Reworking a minibinder against HypA, one mutant at a time

The target was the hydrogenase maturation factor HypA. Its site combined a face of the N-terminal helix, strands near the C-terminus, and nearby loops presenting a phenylalanine and a histidine. All structures and binding effects described here were computed, not measured.

Target sequence: MHELSIVQSIVSIAENEAAKVKAARVEEIELEIGCLATVEVEALRFAWEYGVKETLLENAAMHIKRIDGRARCIVCGSEFFVQELFDPCPDCNSHSVSILNGQELRIKSMIVT

Starting 86-residue binder: QSRVEKFFNMLQKERKKRELTPEEVISLLSRYFNISIEKVEKAVEKGKISPSEWIKDKEKLLAFLQSLGFDEDGNPKNPEDLLELQ

The predicted pose of the binder on its target:
């Protein structure tokens, strides 16, 4: 359900962008999905197959670029790689951290014809 | 299992390790639901809400999220909010 809603939003945006340039179809689409985004990538791929049927993206090659998680601790200022969304600061053990990278969920680029 | 329930269970797991401050609970909620810390803090202040109650009461957690435009499963009611940047 969550992943299908994401696919539907991506398709809507991609079709609107393709329409602006009067494209007949989308050939390729590159998505950026951060490693800390609350998105199951395999579930997204499954939802993609259903969600693109009868759309301009039906036969598009879909590529996913994963972006590593990084954070800065609000308490002590340390910057660190984050593997799990809820990892605390490794220096002071605080959960008060600001995510610098890794929560991306967006269309990076498209190739249309 | 809804995203609200998953987040609530994560708070229980972390609480068993040590006490969480209100600021930590806000930061965790902000990260999980991808809501700016500032927006969460303003909503907490306006509603005079104690974030510590979310650890104890899933219904209060859900009500708070619904006030910010989330549905019963913890997803944004507006699908555009799922995408960080258009």
């Amino acid at each position: 359900m969550h992943e299908l809603s994401i696919v539907q939003s991506i398709v809507s945006i991609a079709e609107n962008e393709a329409a602006k340039v009067k494209a007949a179809r989308v050939e390729e689409i590159e998505l950026e999905i951060g490693c800390l985004a609350t998105v199951e990538v395999e579930a997204l791929r499954f939802a993609w197959e259903y969600g693109v049927k009868e759309t301009l993206l039906e036969n598009a090659a879909m590529h996913i670029k994963r972006i590593d998680g990084r954070a800065r601790c609000i308490v002590c200022g340390s910057e660190f790689f984050v593997q799990e969304l809820f990892d605390p600061c490794p220096d002071c053990n605080s959960h008060s951290v600001s995510i610098l990278n890794g929560q991306e969920l967006r269309i990076k680029s498209m190739i249309v014809t | 299992q809804s995203r609200v329930e998953k987040f609530f269970n994560m708070l229980q797991k972390e609480r068993k390790k040590r006490e969480l401050t209100p600021e930590e609970v806000i930061s965790l909620l902000s990260r999980y639901f991808n809501i700016s810390i500032e927006k969460v803090e303003k909503a907490v202040e306006k509603g005079k809400i104690s974030p510590s109650e979310w650890i104890k009461d899933k219904e209060k957690l859900l009500a708070f999220l619904q006030s910010l435009g989330f549905d019963e499963d913890g997803n944004p009611k507006n699908p555009e909010d799922l995408l960080e940047l258009q």

Each mutant was made from, and compared with, the best binder so far, called the incumbent.

The first mutant was R3N+R31W. Binder R3 touched target H2 and T38, while binder R31 lay against target L85, V97 and I99 and hydrogen-bonded to the L85 and H95 backbones. The variant was expected to bind far more weakly than the incumbent. It had no reliable bound structure, perhaps because tryptophan could not reproduce arginine's hydrogen bonds, though R3N may have contributed.

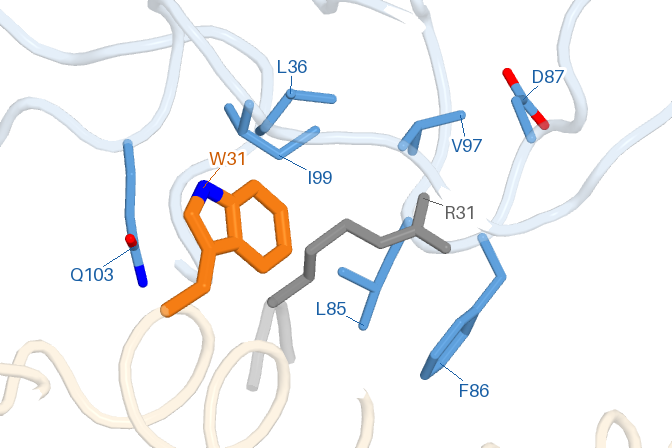
R31W, with the old side chain gray, the new one orange, and target residues including L85, V97 and I99 blue. Only one of the repeated predictions is pictured each time, with dashes for its possible hydrogen bonds; the text goes by what most predictions agree on, which may be fewer bonds.

R31D+L83P changed the same arginine along with binder L83, which rested on target S9, I10, I13 and L105. Scoring placed it far below the incumbent. Its placement was uncertain. A short acid probably could not reach the arginine's partners, and proline may have distorted the binder's tail.

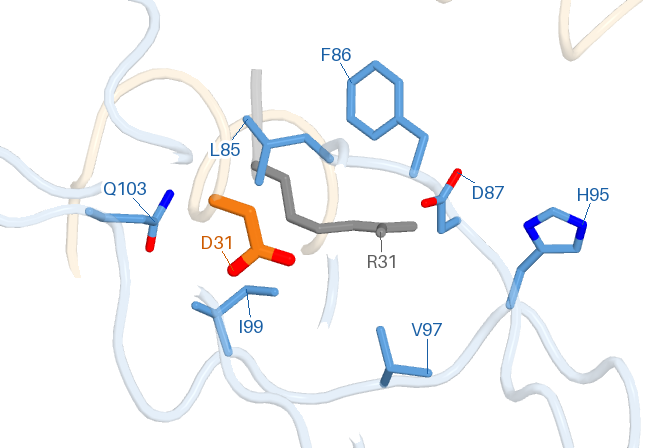
R31D beside target L85, H95, V97 and I99.

R18K+L83I revisited that leucine and altered binder R18, which hydrogen-bonded to the target N93 backbone. With these edits the predicted interaction strengthened, and both were carried forward. K18 kept the bond, while I83 traded target S9 for I107. Binder E24, R31 and N34 gained contacts with target S96, D87 and Q103, respectively. Isoleucine may have fitted the hydrophobic patch better, but neither edit was tested alone.

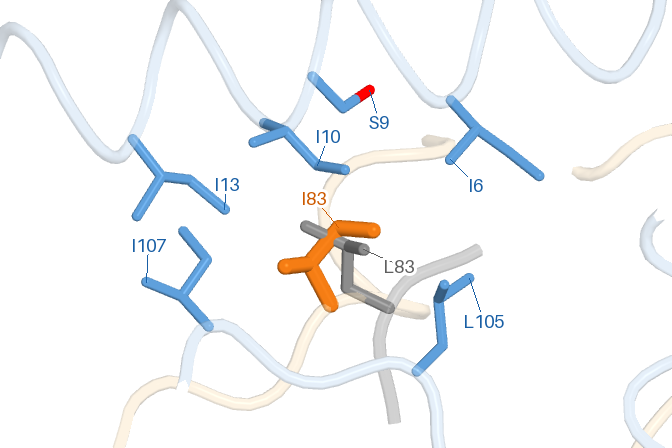
L83I among target I10, I13, L105 and I107.

L28S+R31K replaced binder L28, which sat against target F86 and H95, together with the backbone-binding arginine. The modelled complex was far less stable. No dependable arrangement emerged. Serine offers little hydrophobic surface and lysine lacks arginine's broad hydrogen-bonding head, so either could have been responsible.

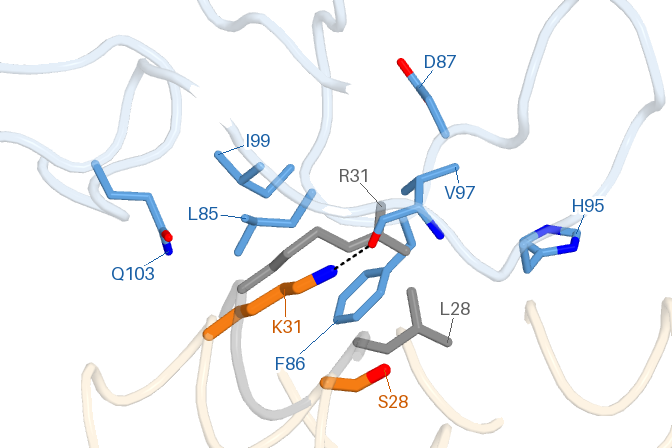
L28S+R31K near target L85, F86, D87 and H95.

E84V changed a binder glutamate that formed a salt bridge with target R106 and paired its backbone with target L105 and I107. The variant lost predicted affinity. Valine kept the pairing and still touched R106, but the salt bridge disappeared, as did contacts from binder E80 to target S9 and binder Q86 to R106. The missing charge was the likely cause.

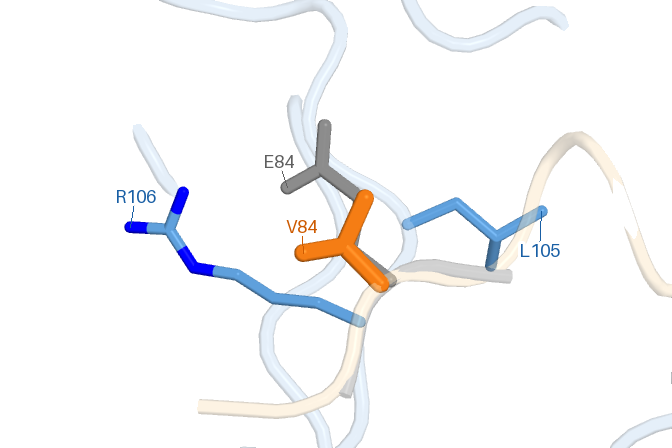
E84V next to target L105 and R106.

In S27P+Q86R, the binder's serine had hydrogen-bonded to the target H95 and V97 backbones, and its glutamine had engaged target R106, I107 and K108. The design became a much weaker binder in the prediction. P27 only grazed H95, and R86 kept just the backbone bond to I107. Proline removed a hydroxyl and may have strained the helix, while arginine may have been repelled by its basic neighbours.

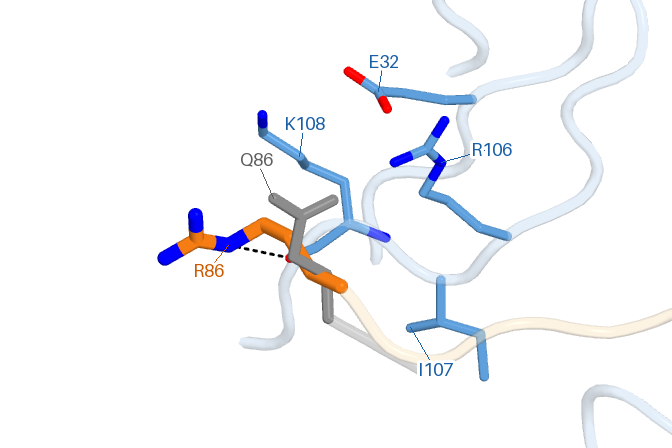
Q86R near target R106, I107 and K108.

Q86D changed that terminal glutamine alone. Binding was expected to be on par with the incumbent, which stayed. Aspartate kept the backbone pairing and exchanged a hydrogen bond to target R106 for a salt bridge with target K108, apparently an even trade.

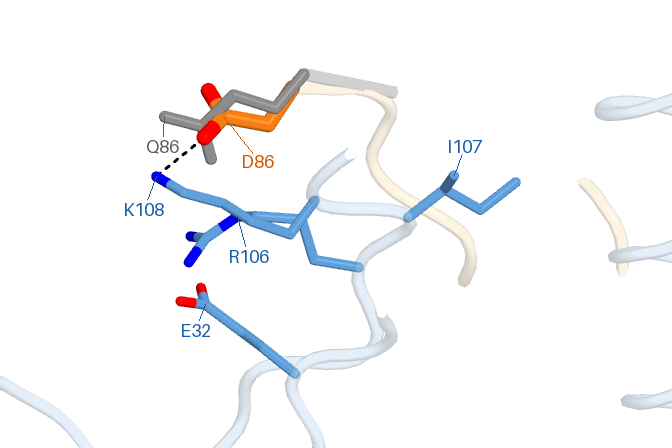
Q86D near target R106, I107 and K108.

E24L+I83E altered binder E24, which hydrogen-bonded to the target H95 backbone and touched S96, and binder I83 on the hydrophobic patch. The computation ranked it far below the incumbent. No convincing complex was found. Burying a charge among aliphatic side chains is costly, and leucine's side chain cannot hydrogen-bond, so both edits were plausible causes.

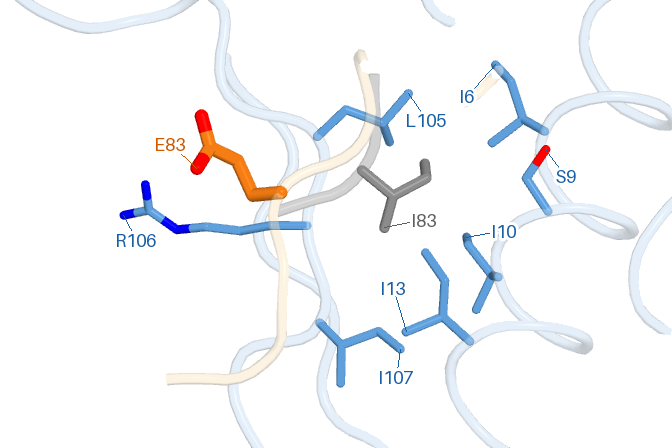
I83E among target I10, I13, L105 and I107.

E24R+E84Q replaced the binder glutamates facing target H95 and R106. The modelled interaction weakened greatly. R24 bonded to H95 itself instead of its backbone, Q84 lacked the salt bridge, and binder F7, E14 and K18 lost contacts with the target loops. Some new packing on the target helix apparently could not compensate.

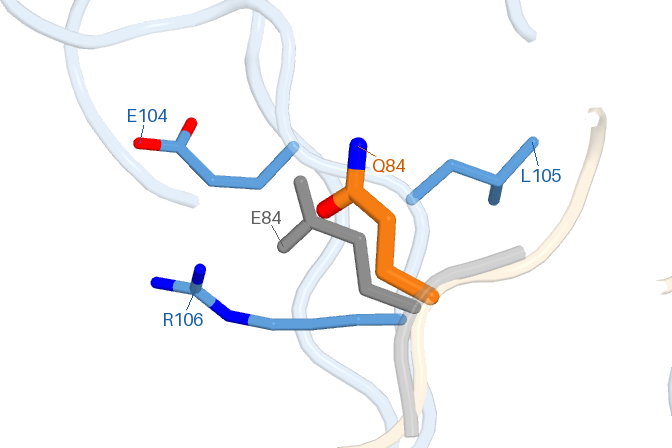
E84Q beside target E104, L105 and R106.

E14R+L82K changed binder E14, hydrogen-bonded to target H95, and binder L82, which only brushed target H2 and L105. The complex was predicted to be much less stable. Neither new residue made substantial contact, and binder R31 and I83 lost target V97 and I107, respectively. The added positive charge may have shifted the binder's seating.

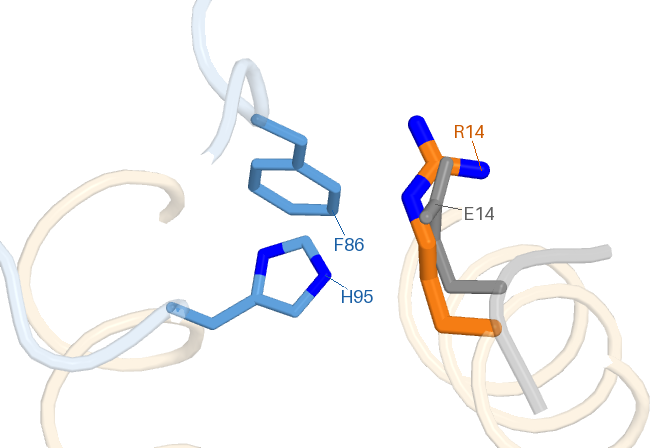
E14R near target F86 and H95.

K18Y+Q86V replaced the binder side chains hydrogen-bonded to target N93 and R106. The variant kept its predicted affinity and was not adopted. Y18 and binder L20 now leaned on target H95, while V86 retained the packing and backbone pairing along the target strand. New packing may have offset the lost hydrogen bonds.

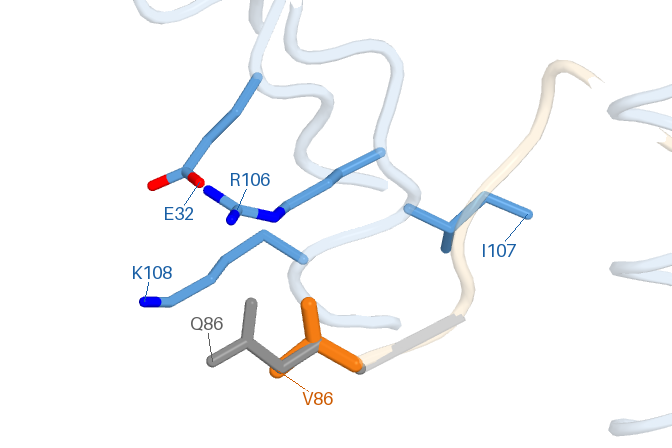
Q86V alongside target R106, I107 and K108.

M10Y changed a binder methionine lying against target F86. The design became a tighter binder in the prediction and took over as incumbent. Y10 still touched F86, and binder I37 reached target S98, while binder R3, Y32 and N75 lost contacts with target T38, L85 and H2, respectively. Ring-to-ring packing may have helped, although the contacts alone did not explain the gain.

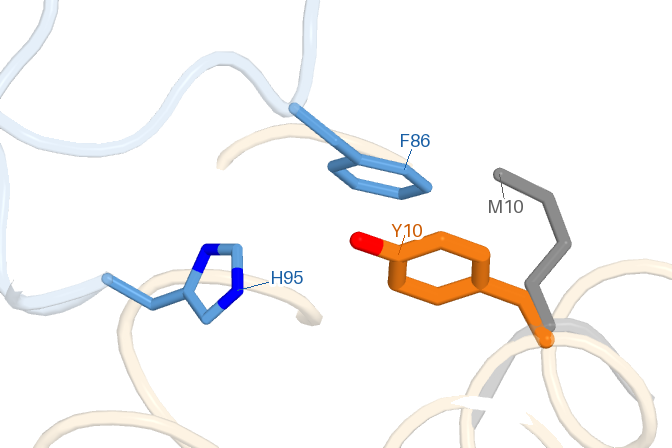
M10Y near target F86 and H95, with the old binder laid onto the new pose.

R31Y+Y32F edited the binder's backbone-binding arginine and its neighbour, both then touching target F86. Far weaker binding than the incumbent's was expected. The binder could not be placed reliably. Losing the arginine's hydrogen bonds seemed the likelier cause, though Y32F was not isolated.

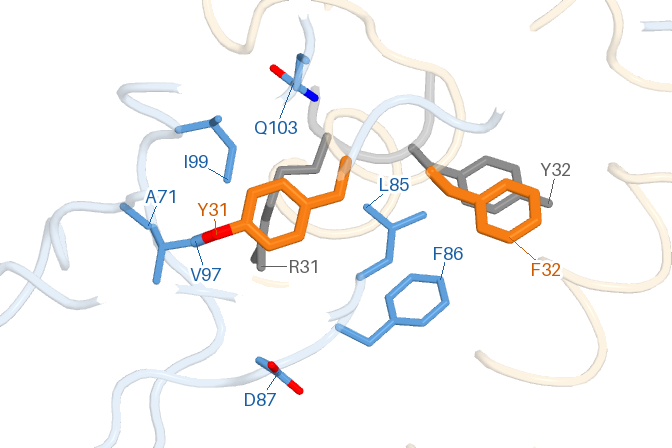
R31Y+Y32F near target L85, F86, D87 and V97.

E84W returned to the binder glutamate paired with target R106. Scoring put it far below the incumbent. Tryptophan retained only the backbone bond to target I107, suggesting that its bulk disturbed the strand pairing on top of removing the charge.

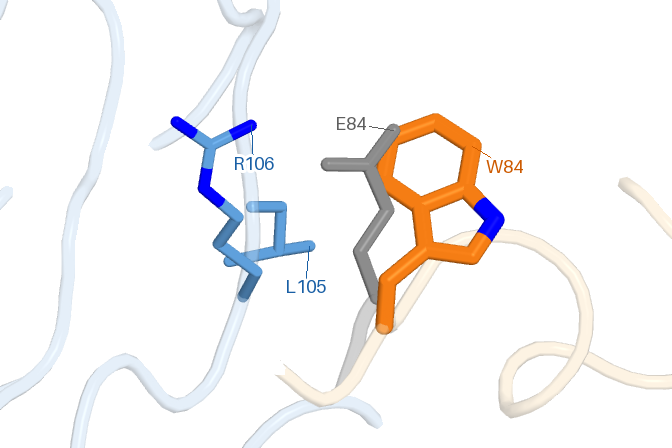
E84W next to target L105 and R106.

E80Y altered a binder glutamate that touched target S9 and I13 and hydrogen-bonded to S12. The computed interaction weakened. Tyrosine kept only the I13 contact, so the ring probably suited this partly polar stretch of helix less well.

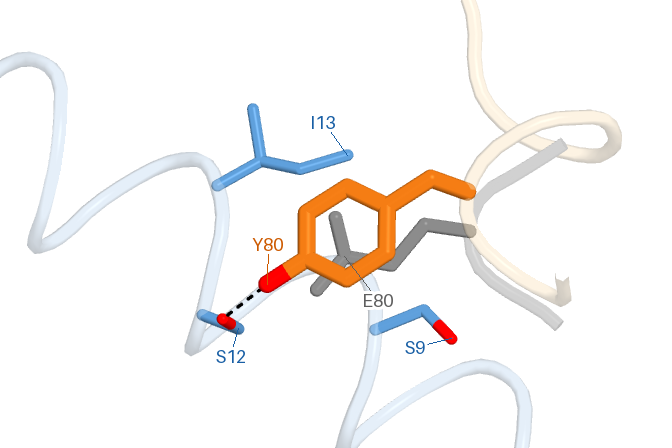
E80Y beside target S9, S12 and I13.

I37M changed the binder isoleucine resting on target S98. The modelled complex was about equally stable, and the incumbent stayed. Methionine touched target I74 instead, presumably swapping one modest contact for another.

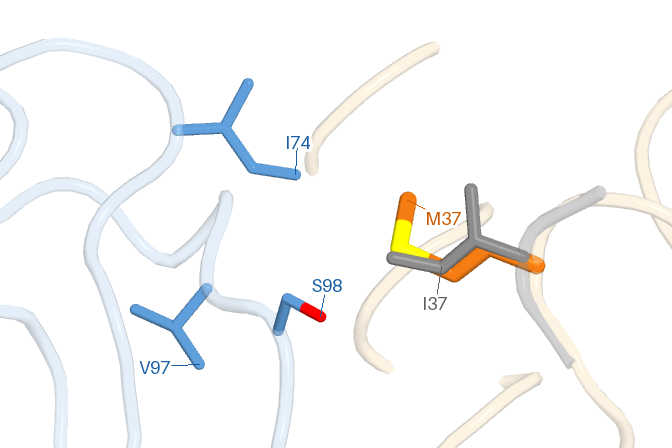
I37M near target I74, V97 and S98.

E24Q neutralized the binder glutamate that bonded to the target H95 backbone and touched S96. The variant lost a great deal of predicted affinity. No trustworthy bound arrangement remained. Because glutamine is nearly the same size, the carboxylate itself probably mattered, consistent with the earlier leucine and arginine mutants.

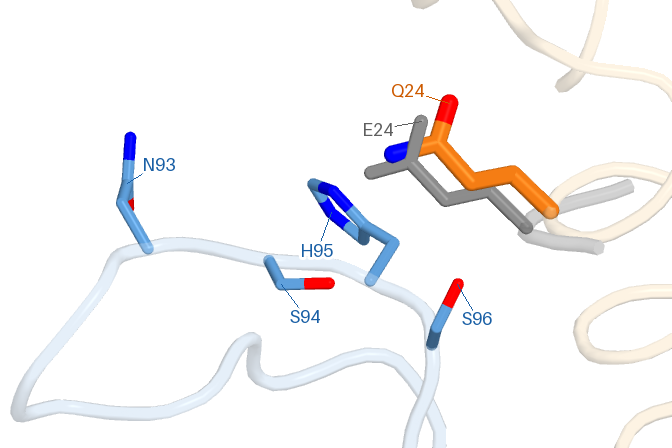
E24Q facing target N93, S94, H95 and S96.

L85I edited the binder's own L85, which touched target I13, E17 and I107. The design became neither a tighter nor a weaker binder in the prediction, and the edit was dropped. Isoleucine kept I13 and E17, suggesting that the I107 contact was dispensable here.

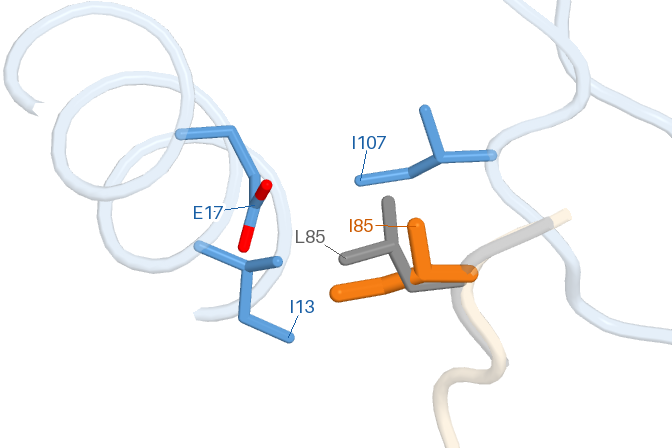
Binder L85I among target I13, E17 and I107.

L28K+E80I replaced the binder leucine on target F86 and H95 and the glutamate bonded to target S12. It was expected to bind far more weakly than the incumbent. Its position was unresolved. Lysine probably put charge into a nonpolar contact, while isoleucine could not supply the hydrogen bond.

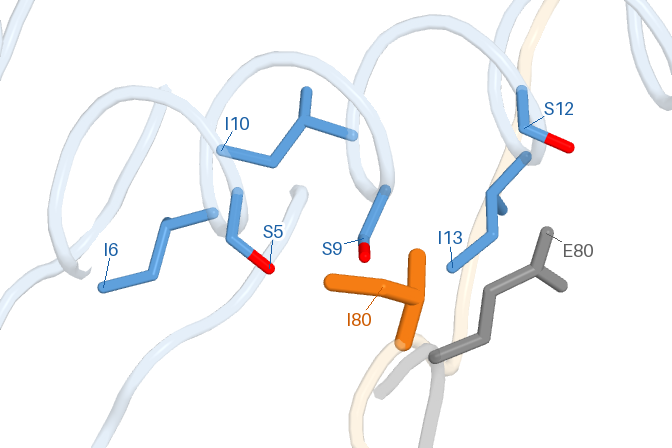
E80I near target S9, S12 and I13, with the variant laid onto the earlier design's pose.

The best design overall carried M10Y+R18K+L83I. It had a confidently modelled interface and was predicted to bind far better than the start.

Final sequence: QSRVEKFFNYLQKERKKKELTPEEVISLLSRYFNISIEKVEKAVEKGKISPSEWIKDKEKLLAFLQSLGFDEDGNPKNPEDLIELQ

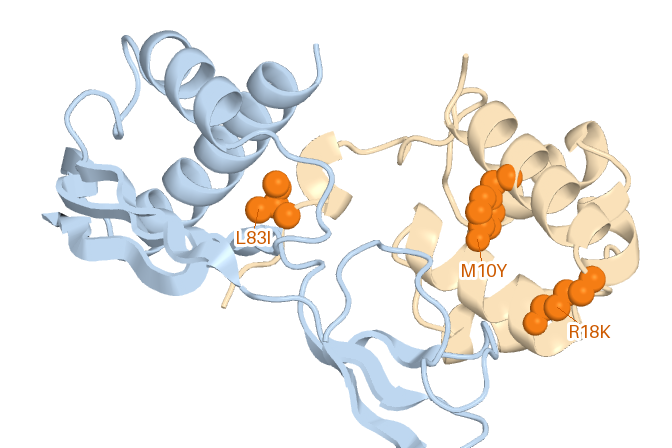
The final complex, with the target pale blue, the binder pale orange, and side chains that differ from the start as orange spheres.

The predictions favored a binder that held two parts of HypA. At the target loops, they favored aromatic and hydrophobic side chains around F86, supplied by binder F7, Y10, L28 and Y32, together with polar groups reaching the target backbone from binder E24, S27 and R31. The evidence was cleanest for Y10 and E24, since positions 27, 28 and 31 were only changed in pairs.

At the target helix and strand, the predictions favored a binder tail with aliphatic residues at 83 and 85, glutamate at 80 for target S12, glutamate at 84 for target R106, and a backbone free to pair with target L105 and I107. Binder positions 18, 37, 85 and 86 tolerated some variation. The changes to avoid were removing the acids at 24, 80 or 84 and, judging from paired edits, replacing R31, placing polar or charged residues at 28 or 83, putting proline at 27 or 83, or adding positive charge at 14, 82 or 86.